User: The target is the ATP-binding protein of a biotin transport system from Actinomycetota.

Target sequence: MLHETSLHLTERSTALVGPNGSGKSTLARLVNGLVTATTGRVLVDGLDVAREGAEVRRRVGFVFTDPAAQLVMPTAVEDVALSLRRRHRDRAQRRAAAEAVLAAHGLAGLGDRSVHSLSGGQRQLLALAGVLATDPSVLVADEPTTLLDLGNARRVGDLLLGLPQQLVLVTHDLDLAARCERALLVDAGRVVADGAAPDVVAHYRATA

Starting minibinder: PKELLMYALMLGSYIFEGDPEFREEYKAIIRESAKRDVAEMRRQGYSEAEVEQFKRDFENVLKEIDKL

Modelled complex:
Amino acid sequence: MLHETSLHLTERSTALVGPNGSGKSTLARLVNGLVTATTGRVLVDGLDVAREGAEVRRRVGFVFTDPAAQLVMPTAVEDVALSLRRRHRDRAQRRAAAEAVLAAHGLAGLGDRSVHSLSGGQRQLLALAGVLATDPSVLVADEPTTLLDLGNARRVGDLLLGLPQQLVLVTHDLDLAARCERALLVDAGRVVADGAAPDVVAHYRATA
Amino acid sequence: PKELLMYALMLGSYIFEGDPEFREEYKAIIRESAKRDVAEMRRQGYSEAEVEQFKRDFENVLKEIDKL
């Protein structure tokens, strides 16, 4: 349960850290309207999440811990193409755009592969590609590296921190969190520290 | 796992602004994905009560998709 909280996130990257059950994922999910605030309001790009939820959902991309939840088509190219239907109504143009997206995310030549034949790292990159193809202004990532080996976790982390989108990152990876501009330590449903990410992470390490 | 449900609403909100005629095909795609999720929930040891709750939540999401 998340207690009353007032925040203004303007940094290009903000990490949410804290113990399991602290409320950090709940806080992240308020941004997309996946969780409804019981009091107060949430604004994304000036839009009230409660009043304009569909428009907010178009502006906020969400990446889940397990990519299986957001890979819904049989092949990689079909899954990315689903995210491109708004911009490319012509099927041939849409496929070409999807192949370009795959190539940009290190998945060139894998378009006709079954999603289930991809490695875990490849599936996470594919999920990211699909979300980013909707051209969000804000990306919320909930433990995006937790299921990945070290090399793939570094690749995904570097991708996220290099994005032009504003990033809200929920993570237990404190080295990754410290690379963000700002961090929030969430504990027992409250934001108990808020500041420069390296400082907040150092505080958390010292008190955990 | 509620992640499919949340993703279905997010992606639907994006698609239907530009392609509202795709709604029924989209619902069929998401329904097939939900069947795979149910099978996986059972393999992971979720109770039948938890599976039935997921199915109910999924049907509510389909109703929300109809409103998009």
């Amino acid at each position: 349960m998340l207690h009353e909280t007032s925040l203004h996130l303007t940094e290009r990257s903000t990490a949410l850290v804290g113990p399991n059950g602290s409320g950090k994922s709940t806080l992240a999910r308020l941004v997309n309207g996946l969780v409804t605030a019981t009091t107060g309001r949430v604004l994304v790009d000036g839009l009230d999440v409660a009043r304009e939820g569909a428009e907010v959902r178009r502006r906020v991309g969400f990446v889940f811990t397990d990519p299986a939840a957001q890979l819904v088509m049989p092949t990689a190219v079909e899954d990315v193409a689903l995210s491109l239907r708004r911009r490319h109504r012509d099927r041939a143009q849409r496929r070409a755009a999807a192949e370009a997206v795959l190539a940009a995310h290190g998945l060139a030549g894998l378009g006709d592969r079954s999603v289930h034949s991809l490695s875990g790292g490849q599936r996470q990159l594919l999920a990211l590609a699909g979300v980013l193809a909707t051209d969000p202004s804000v990306l919320v990532a909930d433990e995006p590296t937790t299921l990945l080996d070290l090399g793939n976790a570094r690749r995904v982390g570097d991708l996220l921190l290099g994005l032009p989108q504003q990033l809200v990152l929920v993570t237990h990876d404190l080295d990754l969190a410290a690379r963000c501009e700002r961090a929030l330590l969430v504990d027992a449903g409250r934001v108990v520290a808020d500041g420069a990410a390296p400082d907040v992470v150092a505080h958390y390490r010292a008190t955990a | 796992p509620k992640e499919l449900l949340m993703y279905a609403l997010m992606l639907g909100s994006y698609i239907f602004e530009g392609d509202p005629e795709f709604r029924e095909e989209y619902k069929a795609i998401i329904r097939e994905s939900a069947k795979r999720d149910v099978a996986e929930m059972r393999r992971q040891g979720y109770s039948e009560a938890e599976v039935e709750q997921f199915k109910r939540d999924f049907e509510n999401v389909l109703k929300e998709i109809d409103k998009l």

What is the site like?

Reply: It combines nonpolar target residues, including F64, V72 and L82, with the arginines R57, R58, R85, R86 and R89. The binder covers it with two helices and their connecting loop. All structures and binding changes here are computed predictions, not measurements.

User: Binder Q17 would replace a loop glutamate salt-bridged to target R58 and R86, while S33 in helix 2 touches target V72. How does E17Q with S33A fare?

Reply: It ranks better and becomes the incumbent, the design that edits build on until another outranks it. Q17 rests against both arginines, and A33 still meets V72. Alanine may favor the helix, but neither edit is isolated.

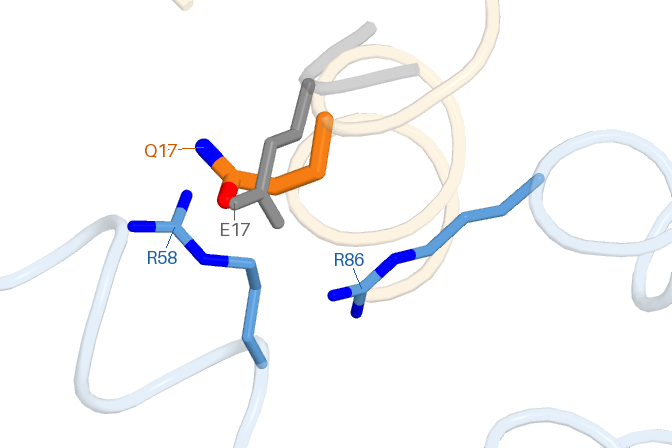
E17Q beside target R58 and R86, with the old side chain gray, the new one orange and target residues blue. Throughout, dashed lines are the polar contacts of just the one model drawn; the text goes by what most predictions agree on, which may be fewer bonds.

User: And S13D with F22L? S13 hydrogen-bonds to target R57 and R58; F22 lies against target L82 and R85.

Reply: This mutant ranks far worse. D13 forms salt bridges with R57 and R58, but L22 only grazes R85 and the binder's loop loses contacts. Either edit, or their combination, could be responsible.

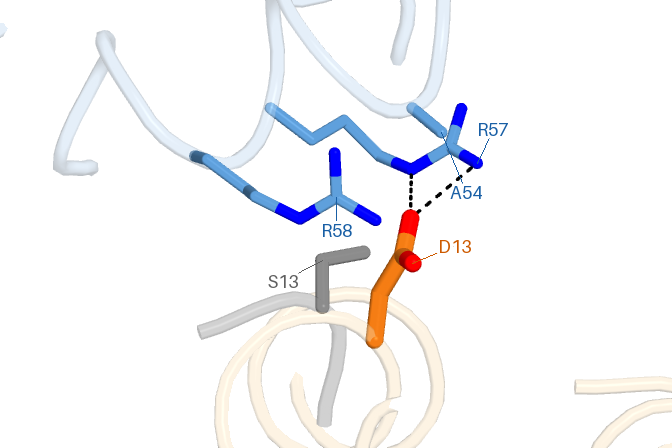
S13D with target A54, R57 and R58.

User: I15 touches target L82, and G18's backbone hydrogen-bonds to target R89. What about I15F with G18W?

Reply: The pair ranks worse. F15 keeps L82, while W18 finds no lasting partner. The loop may depend on glycine's flexibility, though F15 could contribute.

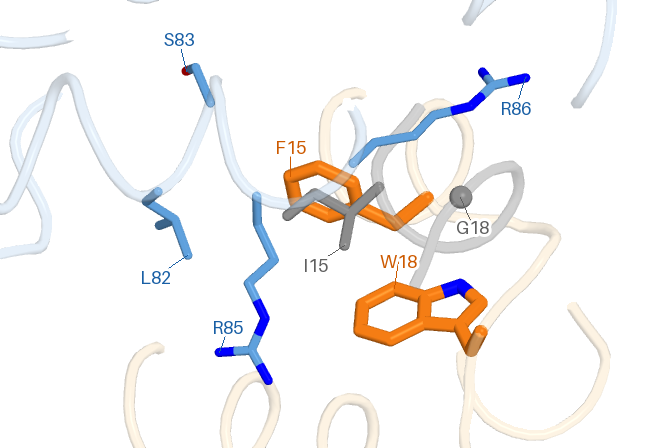
I15F and G18W near target L82, S83, R85 and R86.

User: What of I15K, at that same L82 contact, with L68H, where the binder's end brushes target A54 and R57?

Reply: It ranks far worse. K15 pairs with target D79 and H68 hydrogen-bonds to R57, but the binder shifts, losing contacts early in helix 1. The new polar bonds apparently cannot compensate.

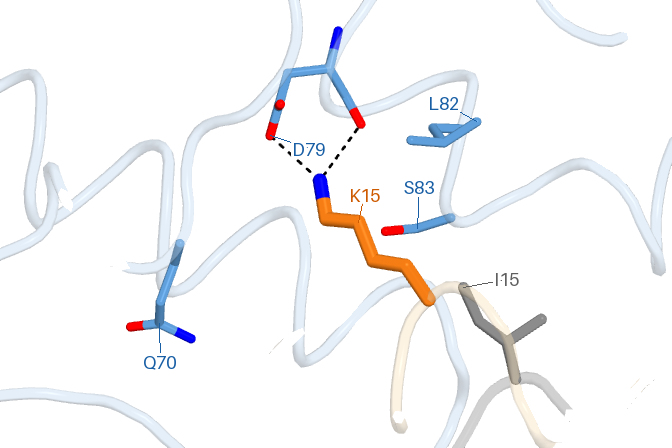
I15K near target Q70, D79, L82 and S83, with the old binder overlaid on the new pose.

User: L9 skims target R57, and D19 salt-bridges target R85 and R89. How do L9W and D19W do?

Reply: Together they rank far worse. The tryptophans lie against those same arginines, but D19's salt bridges vanish, and bulk may be a poor substitute for charge there.

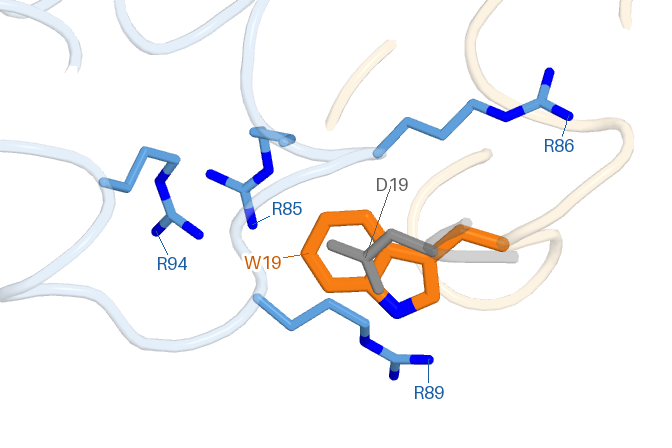
D19W among target R85, R86, R89 and R94.

User: And L4W with F16V? L4 hardly reaches target A69 and V72, and F16 has no stable contact.

Reply: This mutant ranks better and is the new incumbent. W4 sits against A69 and hydrogen-bonds to the backbone of target L71, while V16 stays unengaged. The larger ring plausibly helps, though the credit cannot be divided.

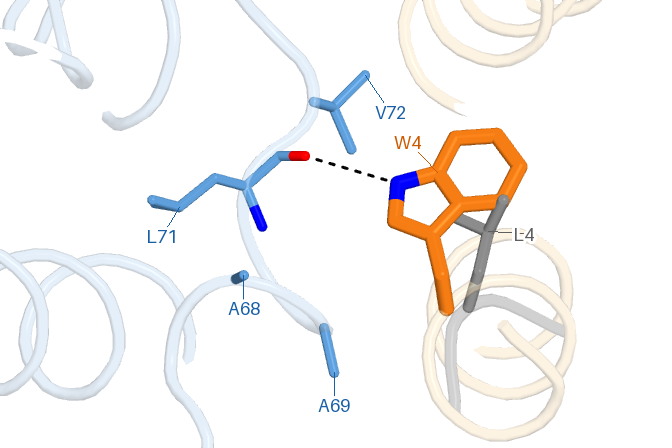
L4W beside target A68, A69, L71 and V72.

User: What does F22L do alone, replacing the ring against target L82 and R85?

Reply: It ranks better and joins the incumbent. L22 nestles against target R85, R86 and R89, and the backbones of binder I15 and V16 hydrogen-bond to R86. The smaller side chain may let these arginines settle around the end of helix 1.

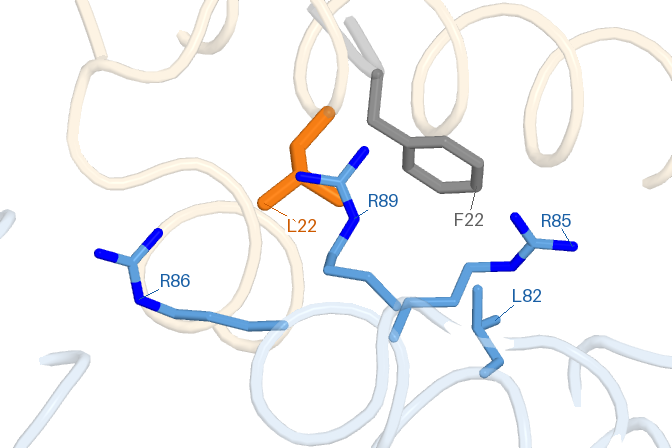
F22L with target L82, R85, R86 and R89.

User: L9 now rests on target R57, and I15 contacts target L82 and R86. What about L9W with I15D?

Reply: The ranking is far worse. The binder shifts, W9 spreads onto target N32, G61 and F62, and D15 leaves L82 for salt bridges with target R58 and R86. Losing a nonpolar anchor may matter, though L9W also appears in an earlier losing pair.

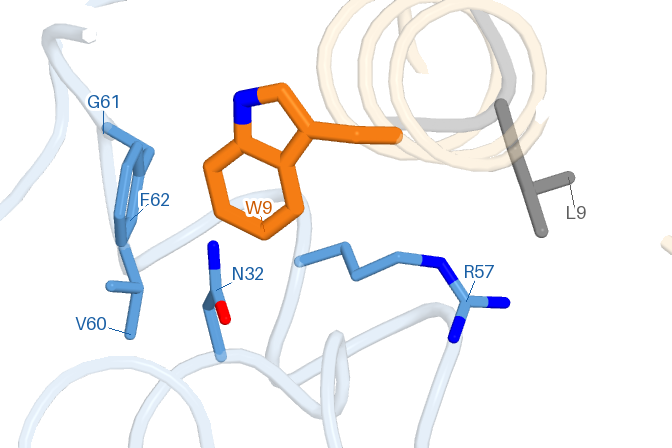
L9W near target N32, R57, G61 and F62.

User: And L22K, where leucine meets target R85, R86 and R89?

Reply: It ranks far worse, and no reliable placement of the binder emerges. Lysine's positive charge probably repels the three arginines.

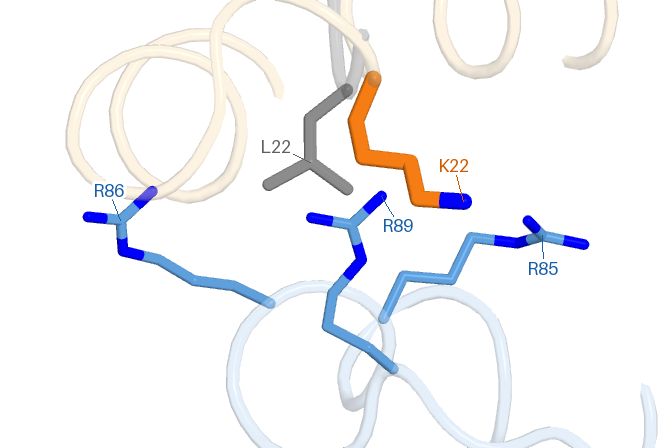
L22K overlaid on the earlier pose, beside target R85, R86 and R89.

User: S13 hydrogen-bonds to target R57 and R58, and E25 salt-bridges target R85 and R89. How does S13A with E25K fare?

Reply: This pair ranks far worse, with the binding arrangement left uncertain. Reversing a charge beside arginines is a likely cause, but losing the serine hydroxyl could also count.

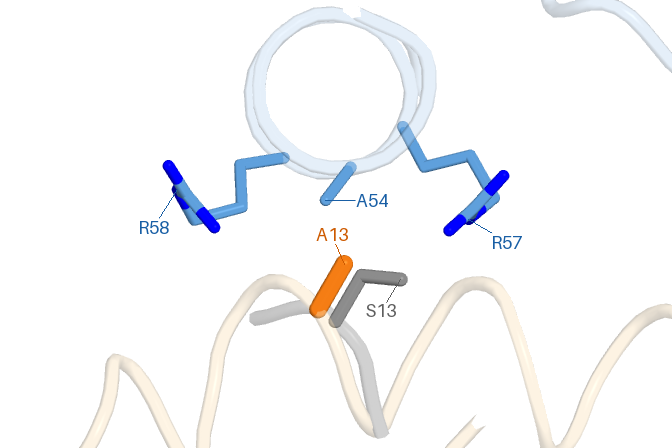
S13A overlaid on the earlier pose, near target A54, R57 and R58.

User: What about E25L, at those same salt bridges, with E3D, where glutamate pairs with target R29 and touches F64?

Reply: The mutant ranks worse. D3 keeps both partners, whereas L25 merely leans on R85, and binder E21 loses its bridge to target R89. That suggests the missing charge is the cost.

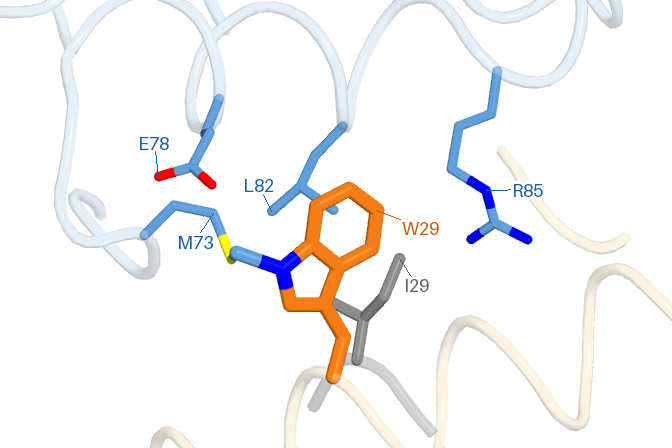
I29W near target M73, E78, L82 and R85.

User: Before going on, how does I15D with I29W compare with the incumbent? I15 contacts target L82 and R86; I29 touches target M73, L82 and R85.

Reply: It ranks far worse and yields no dependable pose. Aspartate may suit L82 poorly, and tryptophan may crowd helix 2 away from the target.

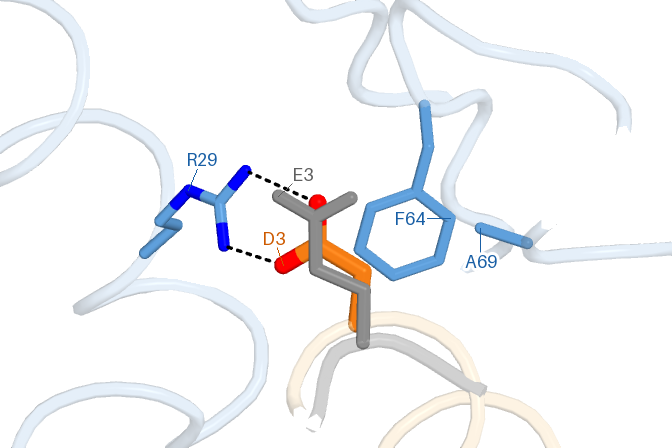
E3D beside target R29, F64 and A69.

User: M6 touches target L34, and Y7 lies on target Q70 and V72. What do M6V and Y7V do?

Reply: They rank worse. Both valines reach target F64, V6 keeps L34 and V7 keeps Q70, but V7 misses V72. Short, branched side chains may cover this patch less well and favor the helix less.

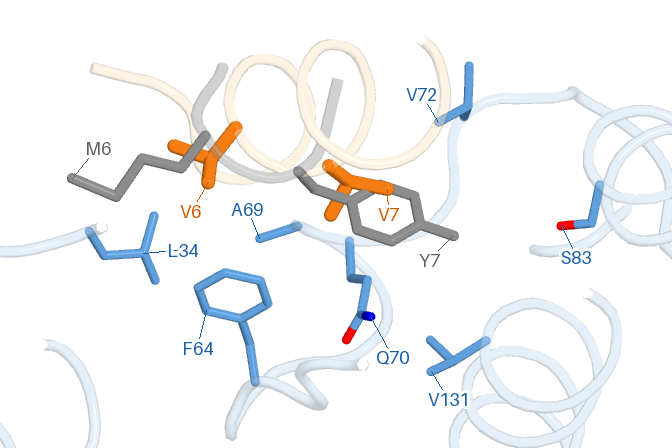
M6V and Y7V near target L34, F64, Q70 and V72.

User: And D19E with R36K? D19 pairs with target R89; R36 hydrogen-bonds to target V72's backbone and touches P74.

Reply: Although both charges are preserved, the mutant ranks worse. E19 keeps the bridge and adds contact with target R86, while K36 only brushes P74. The lost hydrogen bond is a plausible cause.

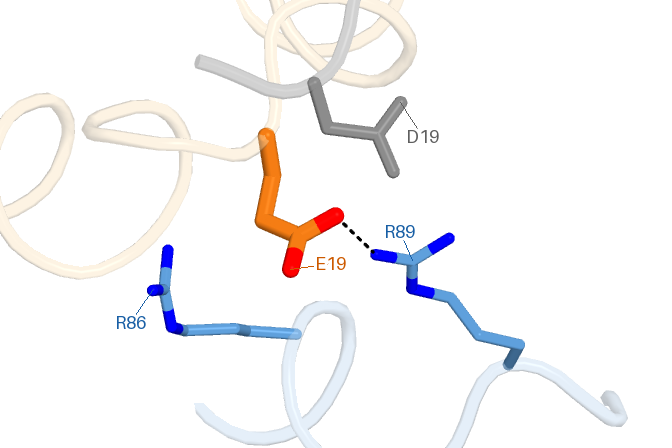
D19E with target R86 and R89.

User: How does S13D fare alone, replacing the serine bonded to target R57 and R58?

Reply: It ranks about level, so the incumbent stays. D13 gains a salt bridge to R57 and loses the backbone bond to R58, perhaps an even trade. Its earlier poor showing with F22L thus seems to depend on the surrounding sequence.

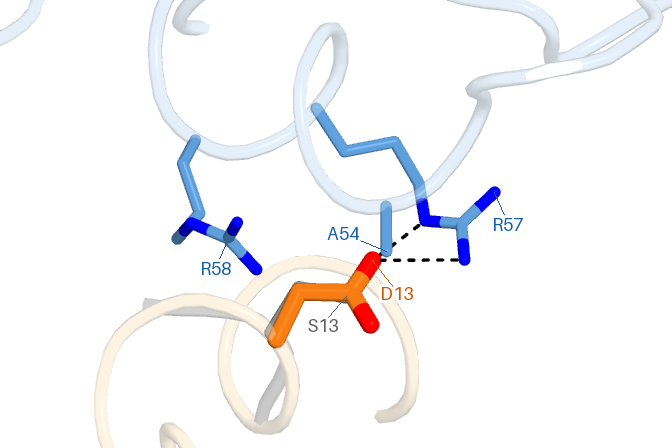
S13D beside target A54, R57 and R58.

User: What about L22W, at the leucine among target R85, R86 and R89?

Reply: Tryptophan ranks worse. It touches all three, but binder D19 and E21 lose their bridges to R89. Like phenylalanine, it may be too bulky for the arginines to settle well.

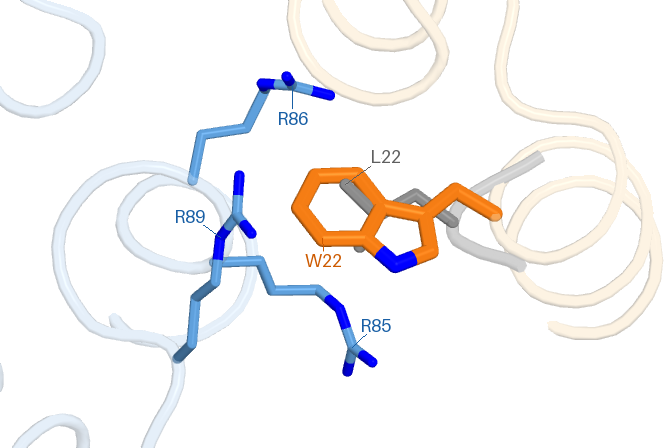
L22W among target R85, R86 and R89.

User: I29 meets target M73, L82 and R85, and A33 now scarcely reaches target V72. And I29E with A33M?

Reply: That combination ranks worse. E29 keeps its neighbors and salt-bridges R85, while M33 rests on V72, so the contacts do not explain the drop.

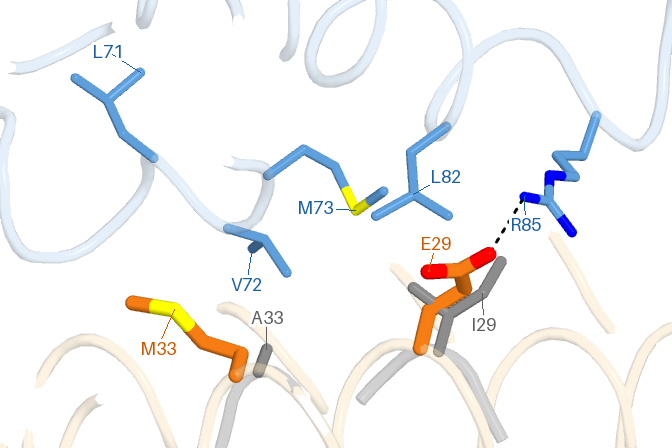
I29E and A33M near target V72, M73, L82 and R85.

User: V16's backbone bonds to target R86, and Y26 covers target L82. How does V16A with Y26Q do?

Reply: It ranks far worse. A16 loses the bond, Q26 makes only glancing contact, and binder I15 also leaves L82. The nonpolar cluster there probably loosens, though either edit could contribute.

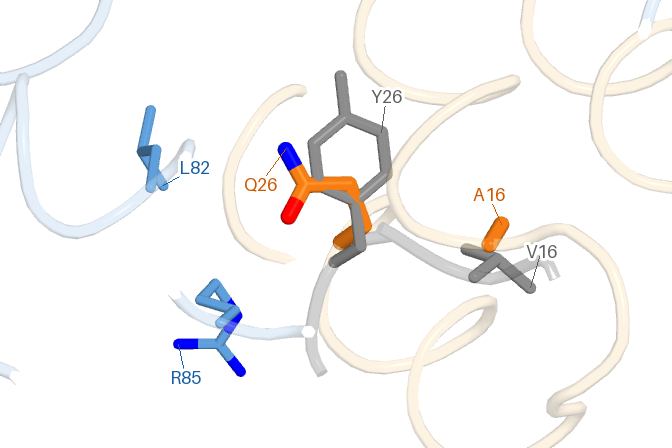
V16A and Y26Q with target L82 and R85.

User: Which design ranks highest overall?

Reply: The incumbent carrying L4W, F16V, E17Q, F22L and S33A. It ranks far better than the start, and its interface is predicted with confidence.

Its sequence: PKEWLMYALMLGSYIVQGDPELREEYKAIIREAAKRDVAEMRRQGYSEAEVEQFKRDFENVLKEIDKL

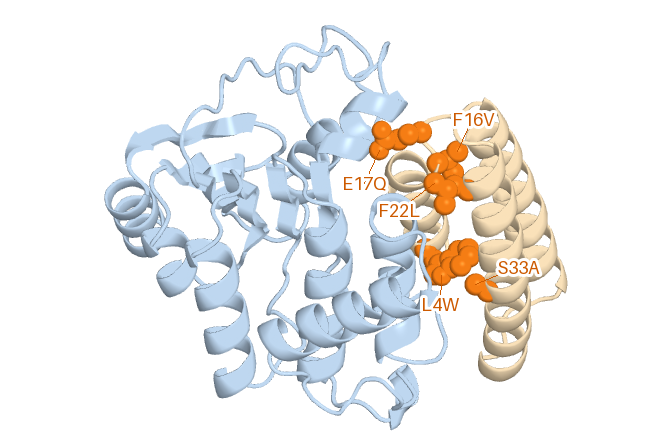
The whole complex, with the target pale blue, the binder pale orange and side chains differing from the start as orange spheres.

User: What does this target want from a binder?

Reply: The predictions favor a substantial nonpolar face on binder helix 1, through W4, M6, Y7 and M10, with binder L11, I15, Y26 and I29 clustered around target L82. At binder position 22, leucine outranks both aromatic rings and lysine. Nearby, the binder's acidic D19, E21 and E25 pair with target R85 or R89, while binder R36 holds the backbone of target V72. Position 13 accepts serine or aspartate in the final setting.

The predictions disfavor positive charge facing the target's arginines. On the less certain evidence of paired edits, they also disfavor charge at binder positions 15 and 29, tryptophan in the loop, and smaller side chains at 6, 7 and 26. An added salt bridge does not by itself ensure better predicted binding.